The most distinctive residue of this site is an aspartate lodged among isoleucines, a negative charge in an otherwise greasy stretch of helix. It belongs to the target, an Rrf2 family transcriptional regulator from Candidatus Sungbacteria.

Target sequence: MRHSKESKGMRRKIDYAIILVDRLKRAKELFVDVSVVAHESLLPYAFLEKVAQELKRKGLLESKRGAGGGYRLAKTHRKVSTGEIINLFYRPYEVCPLLRNKKGR

The starting binder is a 90-residue minibinder: DDDDDEEADEARFRIRIRIAYILLKEFGNEKDAEELVQIFLKIRRGEATESDFEKLESILRRLGRKRNKFPGGFAALYYFIEDLIDDVLD

Modelled complex:
């Protein structure tokens, strides 16, 4: 294990965010129920729902209640990159040392 | 009886392969993403050759040369790919 145990929880959150956002990109402007994404991706619903709520708090997603509801990408973030998703959870100061050290690959 | 640990490890591996695929495809290199997945599957099955590892290194070098496509985030992206490789190789 090259990373601390604290980063494992953050990595799972980021993995789920990437998968969720990728799925919402394919839905374009339609709202998608998190239970559908969890079933399709074989991910735990409770964790995925927490990730969706956090992305909504960060302004990346918006939600709709009721039939036909769920989550979708906010219009200003429909083309959000995976790198931008990662940056939502890793602050710039946390990734700067890694940027300076990546030369060995 | 053995489904707890093996199933959890398999799920983690599947998710990480999916993440690697999404990342490489997003940068407009679907062929590299497909090849990366096949290489990782070979590694997990113990069937990878020296040629497979050479291809893996080439894919990662090409990704590194495109780091400007990750405004503020390439280090985090590279971090994910590097950790995925460590998990597969261990």
């Amino acid at each position: 294990m090259r990373h601390s145990k604290e980063s494992k929880g953050m990595r799972r959150k980021i993995d789920y965010a990437i998968i969720l956002v990728d799925r919402l990109k394919r839905a374009k402007e339609l709202f998608v129920d998190v239970s559908v994404v969890a079933h399709e991706s074989l991910l735990p619903y409770a964790f995925l729902e927490k990730v969706a709520q956090e992305l909504k708090r960060k302004g990346l997603l918006e939600s709709k209640r009721g039939a036909g509801g769920g989550y979708r990408l906010a219009k200003t973030h429909r083309k959000v990159s995976t790198g931008e998703i990662i940056n939502l959870f890793y602050r710039p100061y946390e990734v700067c040392p890694l940027l300076r050290n990546k030369k060995g690959r | 009886d053995d489904d707890d640990d093996e199933e959890a490890d398999e799920a983690r591996f599947r998710i990480r392969i999916r993440i690697a695929y999404i990342l490489l495809k997003e940068f407009g290199n679907e062929k590299d993403a497909e090849e990366l997945v096949q290489i990782f599957l070979k590694i997990r099955r113990g069937e990878a050759t020296e040629s497979d590892f050479e291809k893996l290194e080439s894919i990662l070098r090409r990704l590194g040369r495109k780091r400007n496509k990750f405004p503020g985030g390439f280090a985090a992206l590279y971090y994910f790919i590097e950790d995925l490789i460590d998990d597969v190789l261990d």

All structures and binding effects described here come from computation, not from measurement.

The aspartate is the target's Asp15, and its neighbours are Ile14, Ile18 and Ile19. Binder helix 1 lies across this patch, reaching the target's Ser41 and Leu42 at one end and Ser81 and Thr82 at the other. Binder helix 4 meets the target's Arg11, Ile14 and Ile86. Every mutation is made in the binder, and each variant is compared with the current lead, initially the starting design.

## Variant 1: position 71

Mutating proline 71 to glutamine greatly reduces predicted binding. The proline sits in a binder loop and has no lasting contact with the target, yet without it the complex cannot be modelled reliably. Contacts do not explain this, though proline's rigid ring may help shape the loop.

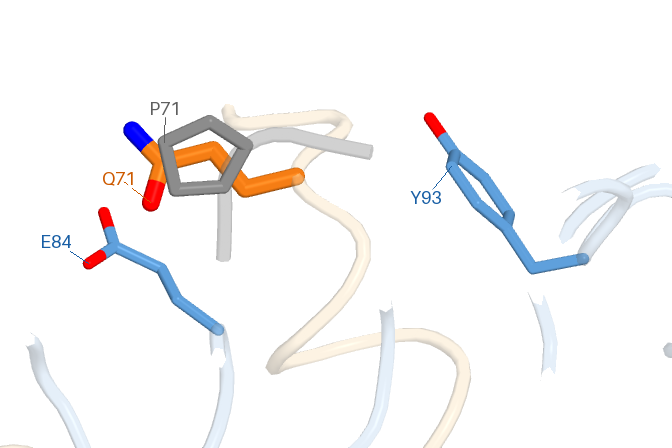
Proline 71 to glutamine near target Glu84 and Tyr93, with the old side chain gray, the new one orange and target residues blue. Here and below, any dashes link polar atoms that lie close in one sampled model; the description keeps to bonds found in a majority of the models.

## Variant 2: position 82

Glutamate 82 to glutamine, in helix 4, is predicted to be harmful. Neither side chain holds on to the target, so any effect of removing the charge is probably indirect. The binder shifts, parting its Ile15 from target Asp15 and its Tyr79 from target Arg11.

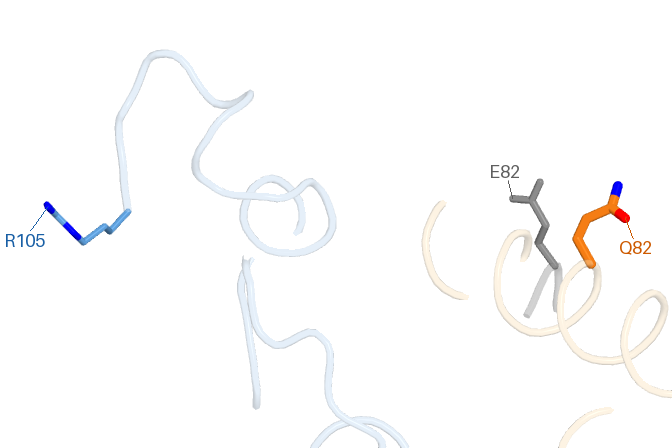
Glutamate 82 to glutamine, with target Arg105.

## Variant 3: position 12

With arginine 12 to tryptophan, predicted binding is sharply reduced. This helix 1 arginine has no regular partner on the target, and the tryptophan variant has no dependable placement, so the contacts offer no explanation.

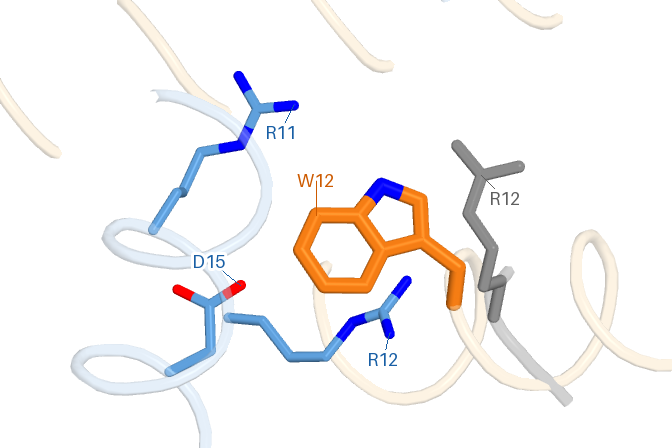
Arginine 12 to tryptophan, with target Arg11, Arg12 and Asp15.

## Variant 4: positions 18, 60 and 80

Together, arginine 18 to glutamine, leucine 60 to phenylalanine and phenylalanine 80 to histidine reduce predicted binding. In helix 1, Gln18 still rests on target Ile19, but gives up the hydrogen bond to Ser41 along with a potential repulsion from Arg26. In helix 4, Phe80 lay against target Ile14 and Ile86, whereas His80 only grazes Arg11 and Asp15. Position 60, in helix 3, stays out of the interface. The binder also moves, and no single mutation can be blamed.

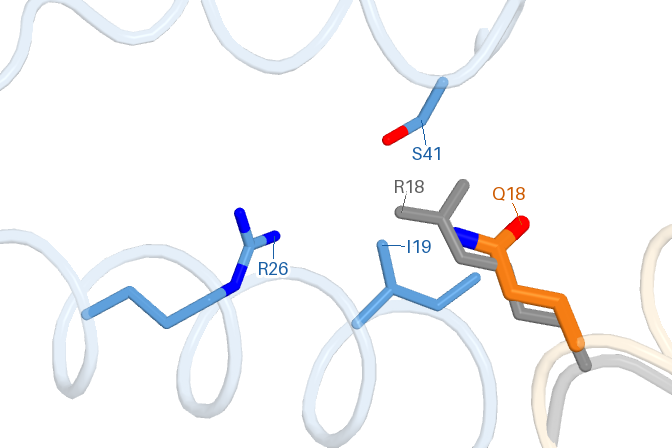
Arginine 18 to glutamine, with target Ile19, Arg26 and Ser41.

## Variant 5: position 79

Tyrosine 79 to asparagine is predicted to be very harmful. From helix 4, the tyrosine lies against target His3 and Arg11; with asparagine, no trustworthy complex emerges. A small amide probably cannot replace the broad surface of an aromatic ring.

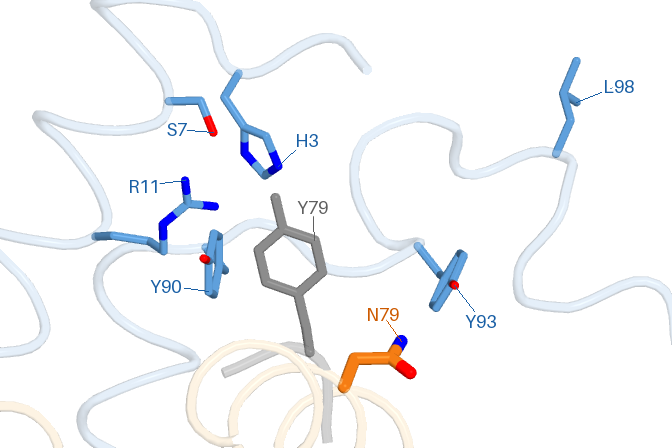
Tyrosine 79 to asparagine, with nearby target residues including His3 and Arg11.

## Variant 6: position 14

Changing arginine 14 to lysine cuts predicted binding severely. The arginine leans from helix 1 onto target Leu42, and the lysine variant finds no convincing position. Both are positive, which suggests that arginine's reach or flat tip matters beyond its charge.

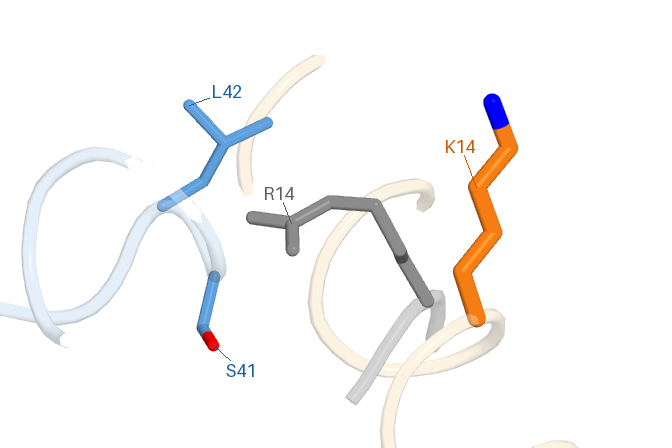
Arginine 14 to lysine, with target Ser41 and Leu42.

## Variant 7: position 22

Predicted binding is greatly reduced by isoleucine 22 to methionine. The isoleucine, in helix 1, nestles against target Ile18, Ile19 and Asp22. Methionine is also hydrophobic, but leaves the docking uncertain, perhaps because this spot suits a compact, branched side chain better than a long, flexible one.

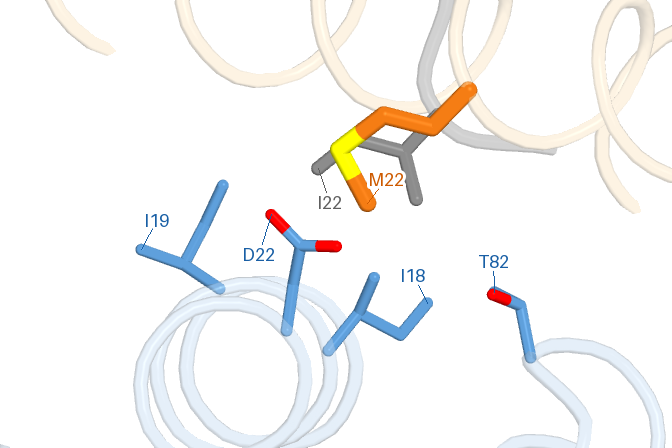
Isoleucine 22 to methionine, with target Ile18, Ile19, Asp22 and Thr82.

## Variant 8: positions 18, 77 and 80

Arginine 18 to glutamine, leucine 77 to alanine and phenylalanine 80 to histidine jointly improve predicted binding, and all three enter the current lead. Gln18 again keeps only its contact with target Ile19. Ala77, in helix 4, brushes target Gly83 and Ile86, where leucine had no stable contact. This time His80 hydrogen-bonds to target Asp15 and rests against Arg11 and Ile86.

As the binder resettles, its Ile15 gains target Tyr16, its Tyr79 leaves target Arg11, and its Asp87 takes over the Arg11 salt bridge from Asp83. Variant 4 shares two of these mutations, so the difference lies in gaining Ala77, keeping Leu60, or both. The smaller alanine may let helix 4 sit where histidine can reach the aspartate.

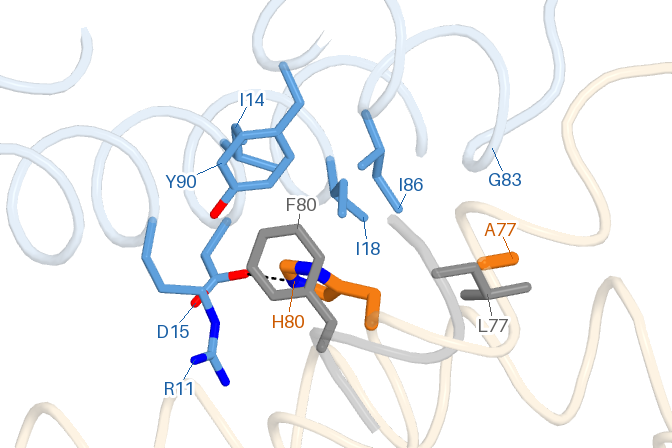
Phenylalanine 80 to histidine and leucine 77 to alanine, with target residues including Arg11, Asp15, Gly83 and Ile86.

## Variant 9: position 18

Glutamine 18 to lysine is predicted to be harmful. Lysine touches target Ile19 just as glutamine does, restoring a positive charge without the original arginine's hydrogen bond to Ser41. Binder Ile15 also loses target Tyr16. The charge appears to bring nothing useful by itself.

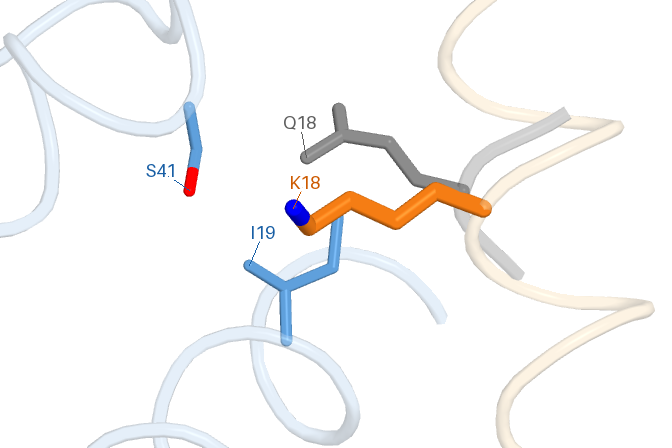
Glutamine 18 to lysine, with target Ile19 and Ser41.

## Variant 10: position 19

For isoleucine 19 to valine, predicted binding is improved, and valine joins the current lead. Both side chains project from helix 1 onto target Asp15, Ile18 and Ile19. The unchanged partners leave the gain unexplained, although being one carbon smaller may ease a tight fit.

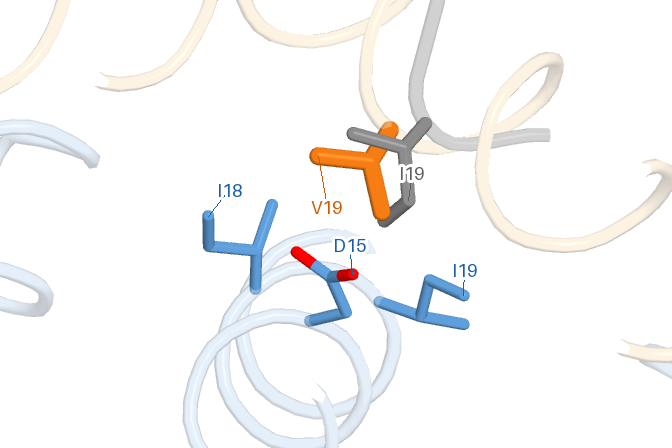
Isoleucine 19 to valine, with target Asp15, Ile18 and Ile19.

## Variant 11: position 22

Isoleucine 22 to arginine brings a large reduction in predicted binding. The arginine forms a salt bridge with target Asp22, but abandons Ile18 and Ile19 and comes close to the positive Arg26. The binder shifts, and its Glu26 and Gly72 lose hold of target Ser81. As with methionine, a long side chain seems a poor substitute for isoleucine's fit, even with a salt bridge added.

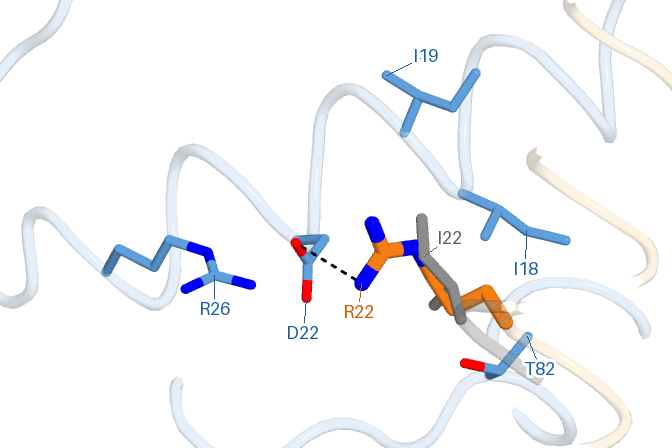
Isoleucine 22 to arginine, with target Ile18, Ile19, Asp22, Arg26 and Thr82.

## Variant 12: positions 18, 26 and 73

The combination of glutamine 18 to glutamate, glutamate 26 to threonine and glycine 73 to serine is predicted to be harmful. Glu18 stays on target Ile19, and Ser73, in a loop, firms up a faint contact with target Asn87. Glu26, in helix 1, had hydrogen-bonded to both the side chain and backbone of target Thr82; the shorter threonine hardly reaches it. The binder moves, and its Ala76 leaves target Ile86. The lost hydrogen bonds are a plausible cause, but are not tested separately.

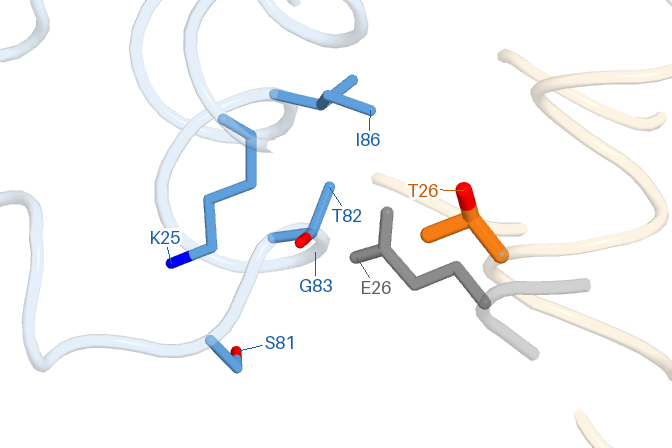
Glutamate 26 to threonine, with target Lys25, Ser81, Thr82, Gly83 and Ile86.

## Variant 13: positions 14, 18 and 73

Predicted binding is steeply reduced by arginine 14 to valine, glutamine 18 to alanine and glycine 73 to histidine. In the current lead, Arg14 hydrogen-bonds to the backbone of target Leu42, Gln18 covers target Ile19, and Gly73 skims target Gly83, Glu84 and Asn87. The variant yields no credible complex. Losing Arg14 could suffice, given variant 6, but shrinking position 18 or crowding the loop may contribute.

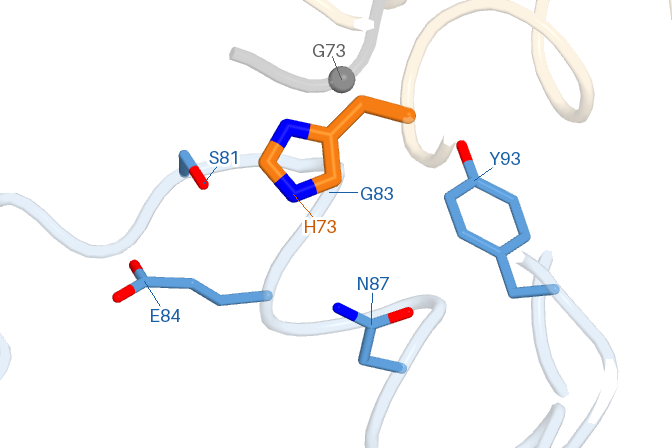
Glycine 73 to histidine, with target Ser81, Gly83, Glu84, Asn87 and Tyr93.

## Variant 14: position 23

Leucine 23 to isoleucine is predicted to be helpful and is carried into the current lead. Either residue sits in helix 1 against target Thr82, and binder Glu26 actually loses a hydrogen bond to that threonine. The contacts do not account for the gain; isoleucine's branching near the backbone may simply fit better.

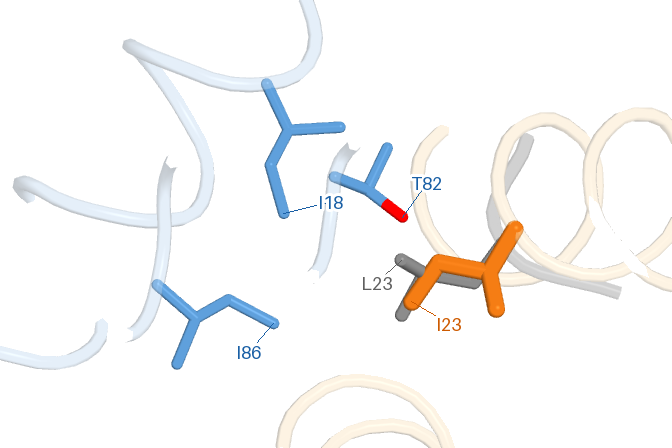
Leucine 23 to isoleucine, with target Ile18, Thr82 and Ile86.

## Variant 15: position 12

In this background, arginine 12 to tryptophan reduces predicted binding. Neither residue engages the target consistently, so the large ring gains no surface and the loss has no evident source at the interface.

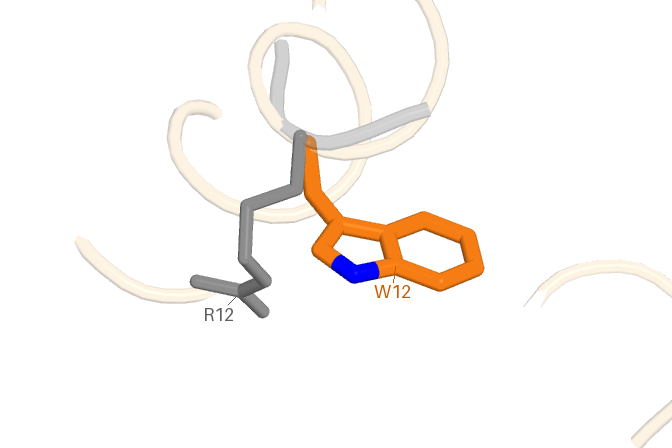
Arginine 12 to tryptophan, with no target residue near enough to draw.

## Variant 16: position 27

Phenylalanine 27 to tyrosine leaves predicted binding essentially unchanged, and the current lead stands. The helix 1 phenylalanine only brushes target Ser81, Thr82 and Gly83, while tyrosine hydrogen-bonds to Ser81 and the Gly83 backbone. Binder Glu26 regains its bond to target Thr82 but loses a salt bridge to Lys25, and binder His80 leaves target Arg11. These changes may cancel out.

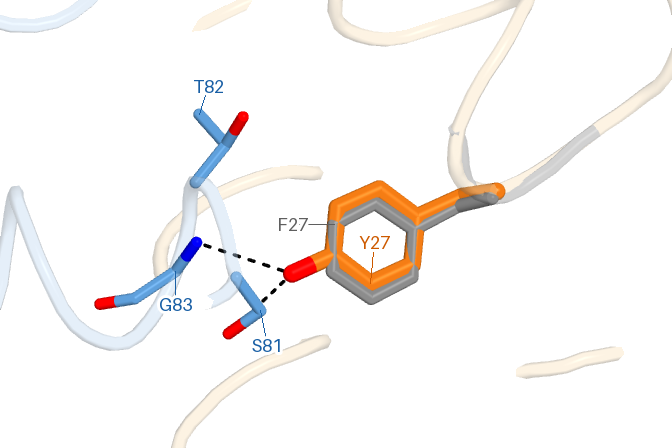
Phenylalanine 27 to tyrosine, with target Ser81, Thr82 and Gly83.

## Variant 17: positions 18, 27 and 68

With glutamine 18 to arginine, phenylalanine 27 to tyrosine and asparagine 68 to glycine, predicted binding is improved, and the current lead takes all three. Arg18 keeps target Ile19 and recovers the Ser41 hydrogen bond, despite the nearby Arg26. Tyr27 bonds as in variant 16, and loop position 68 remains out of contact. Binder Arg16 also gains a salt bridge to target Asp15.

Because tyrosine alone was neutral, the gain probably involves Arg18, Gly68 or the combination. Arg18 offers the most visible explanation, but glycine could help the loop turn.

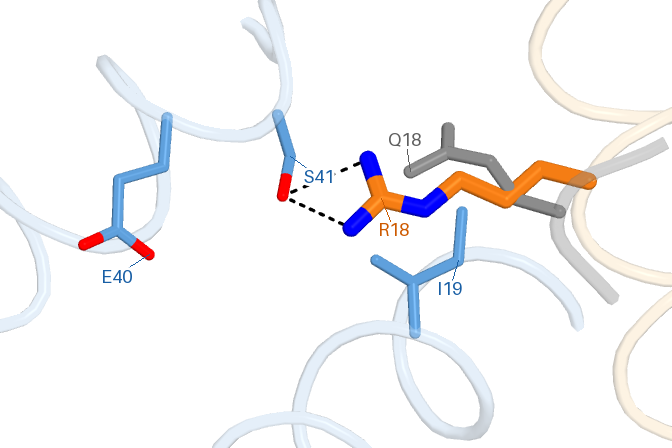
Glutamine 18 to arginine, with target Ile19, Glu40 and Ser41.

## Variant 18: position 12

On the updated lead, arginine 12 to tryptophan is predicted to be harmful. Position 12 still has no firm target contact, though binder Arg18 loses its hydrogen bond to target Ser41. A cost in three backgrounds suggests an indirect effect, perhaps on helix 1 itself.

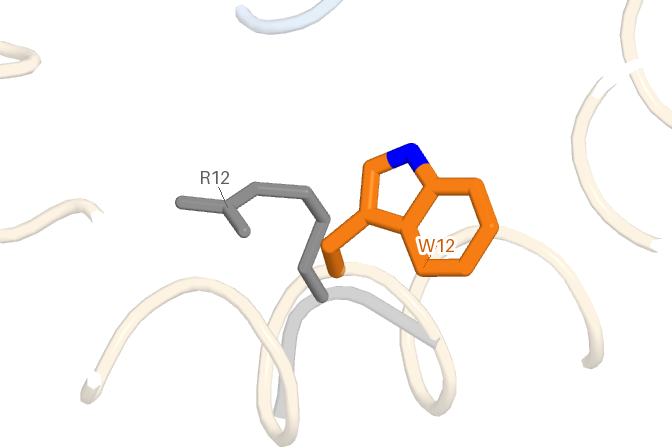
Arginine 12 to tryptophan, with no target residue within drawing range.

## Variant 19: positions 23, 67 and 83

Isoleucine 23 to serine, arginine 67 to glutamine and aspartate 83 to glutamine together reduce predicted binding greatly. Ser23 adds a hydrogen bond to target Thr82 but offers less hydrophobic surface. Gln67, in a loop, grazes target Leu99 and Lys102, where arginine had no lasting contact. Gln83, in helix 4, escapes a like charge at target Glu6 but trades the Arg11 salt bridge for a hydrogen bond.

The binder shifts, breaking contacts between its Arg18, Ala76 and His80 and the target's Ser41, Ile86 and Ile14, respectively. The blame cannot be divided among the three mutations.

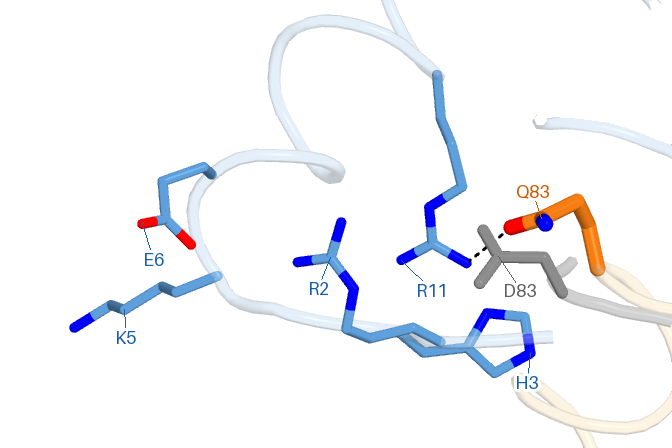
Aspartate 83 to glutamine, with target Arg2, His3, Lys5, Glu6 and Arg11.

## The resulting design

The best design overall is variant 17: DDDDDEEADEARFRIRIRVAYIILKEYGNEKDAEELVQIFLKIRRGEATESDFEKLESILRRLGRKRGKFPGGFAAAYYHIEDLIDDVLD

It differs from the start by Val19, Ile23, Tyr27, Gly68, Ala77 and His80. Its interface is modelled with confidence, and its predicted binding is much improved over the starting design.

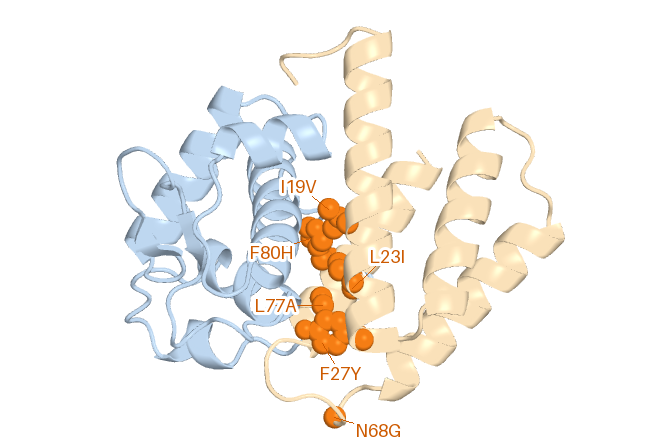
The whole final complex, with the target pale blue, the binder pale orange and side chains that differ from the start as orange spheres.

## What this target wants

The predictions favor compact, branched hydrophobic side chains along binder helix 1. Ile15, Val19 and Ile22 cover the target's Ile18 and Ile19 patch, with Ile23 against target Thr82. Polar groups secure the ends: binder Arg14 and Arg18 hydrogen-bond around target Ser41 and Leu42, while binder Glu26 and Tyr27 bond along target Ser81 to Gly83, although the tyrosine brings no gain alone.

In the best model, target Asp15 is met by binder His80 and Arg16, and target Arg11 by the acidic Asp83 and Asp87. Helix 4 also presents an aromatic Tyr79, now against target Glu6, and small alanines at 76 and 77 near target Ile86. His80 and Ala77 are supported only as part of a combination.

The predictions argue against long side chains at binder position 22, lysine at 14 or 18, and asparagine at 79. They also disfavor tryptophan at 12 and glutamine at 71 or 82, where the original residues hold no lasting contact. Here, an extra hydrogen bond or salt bridge is not expected to help if it comes at the cost of close hydrophobic packing.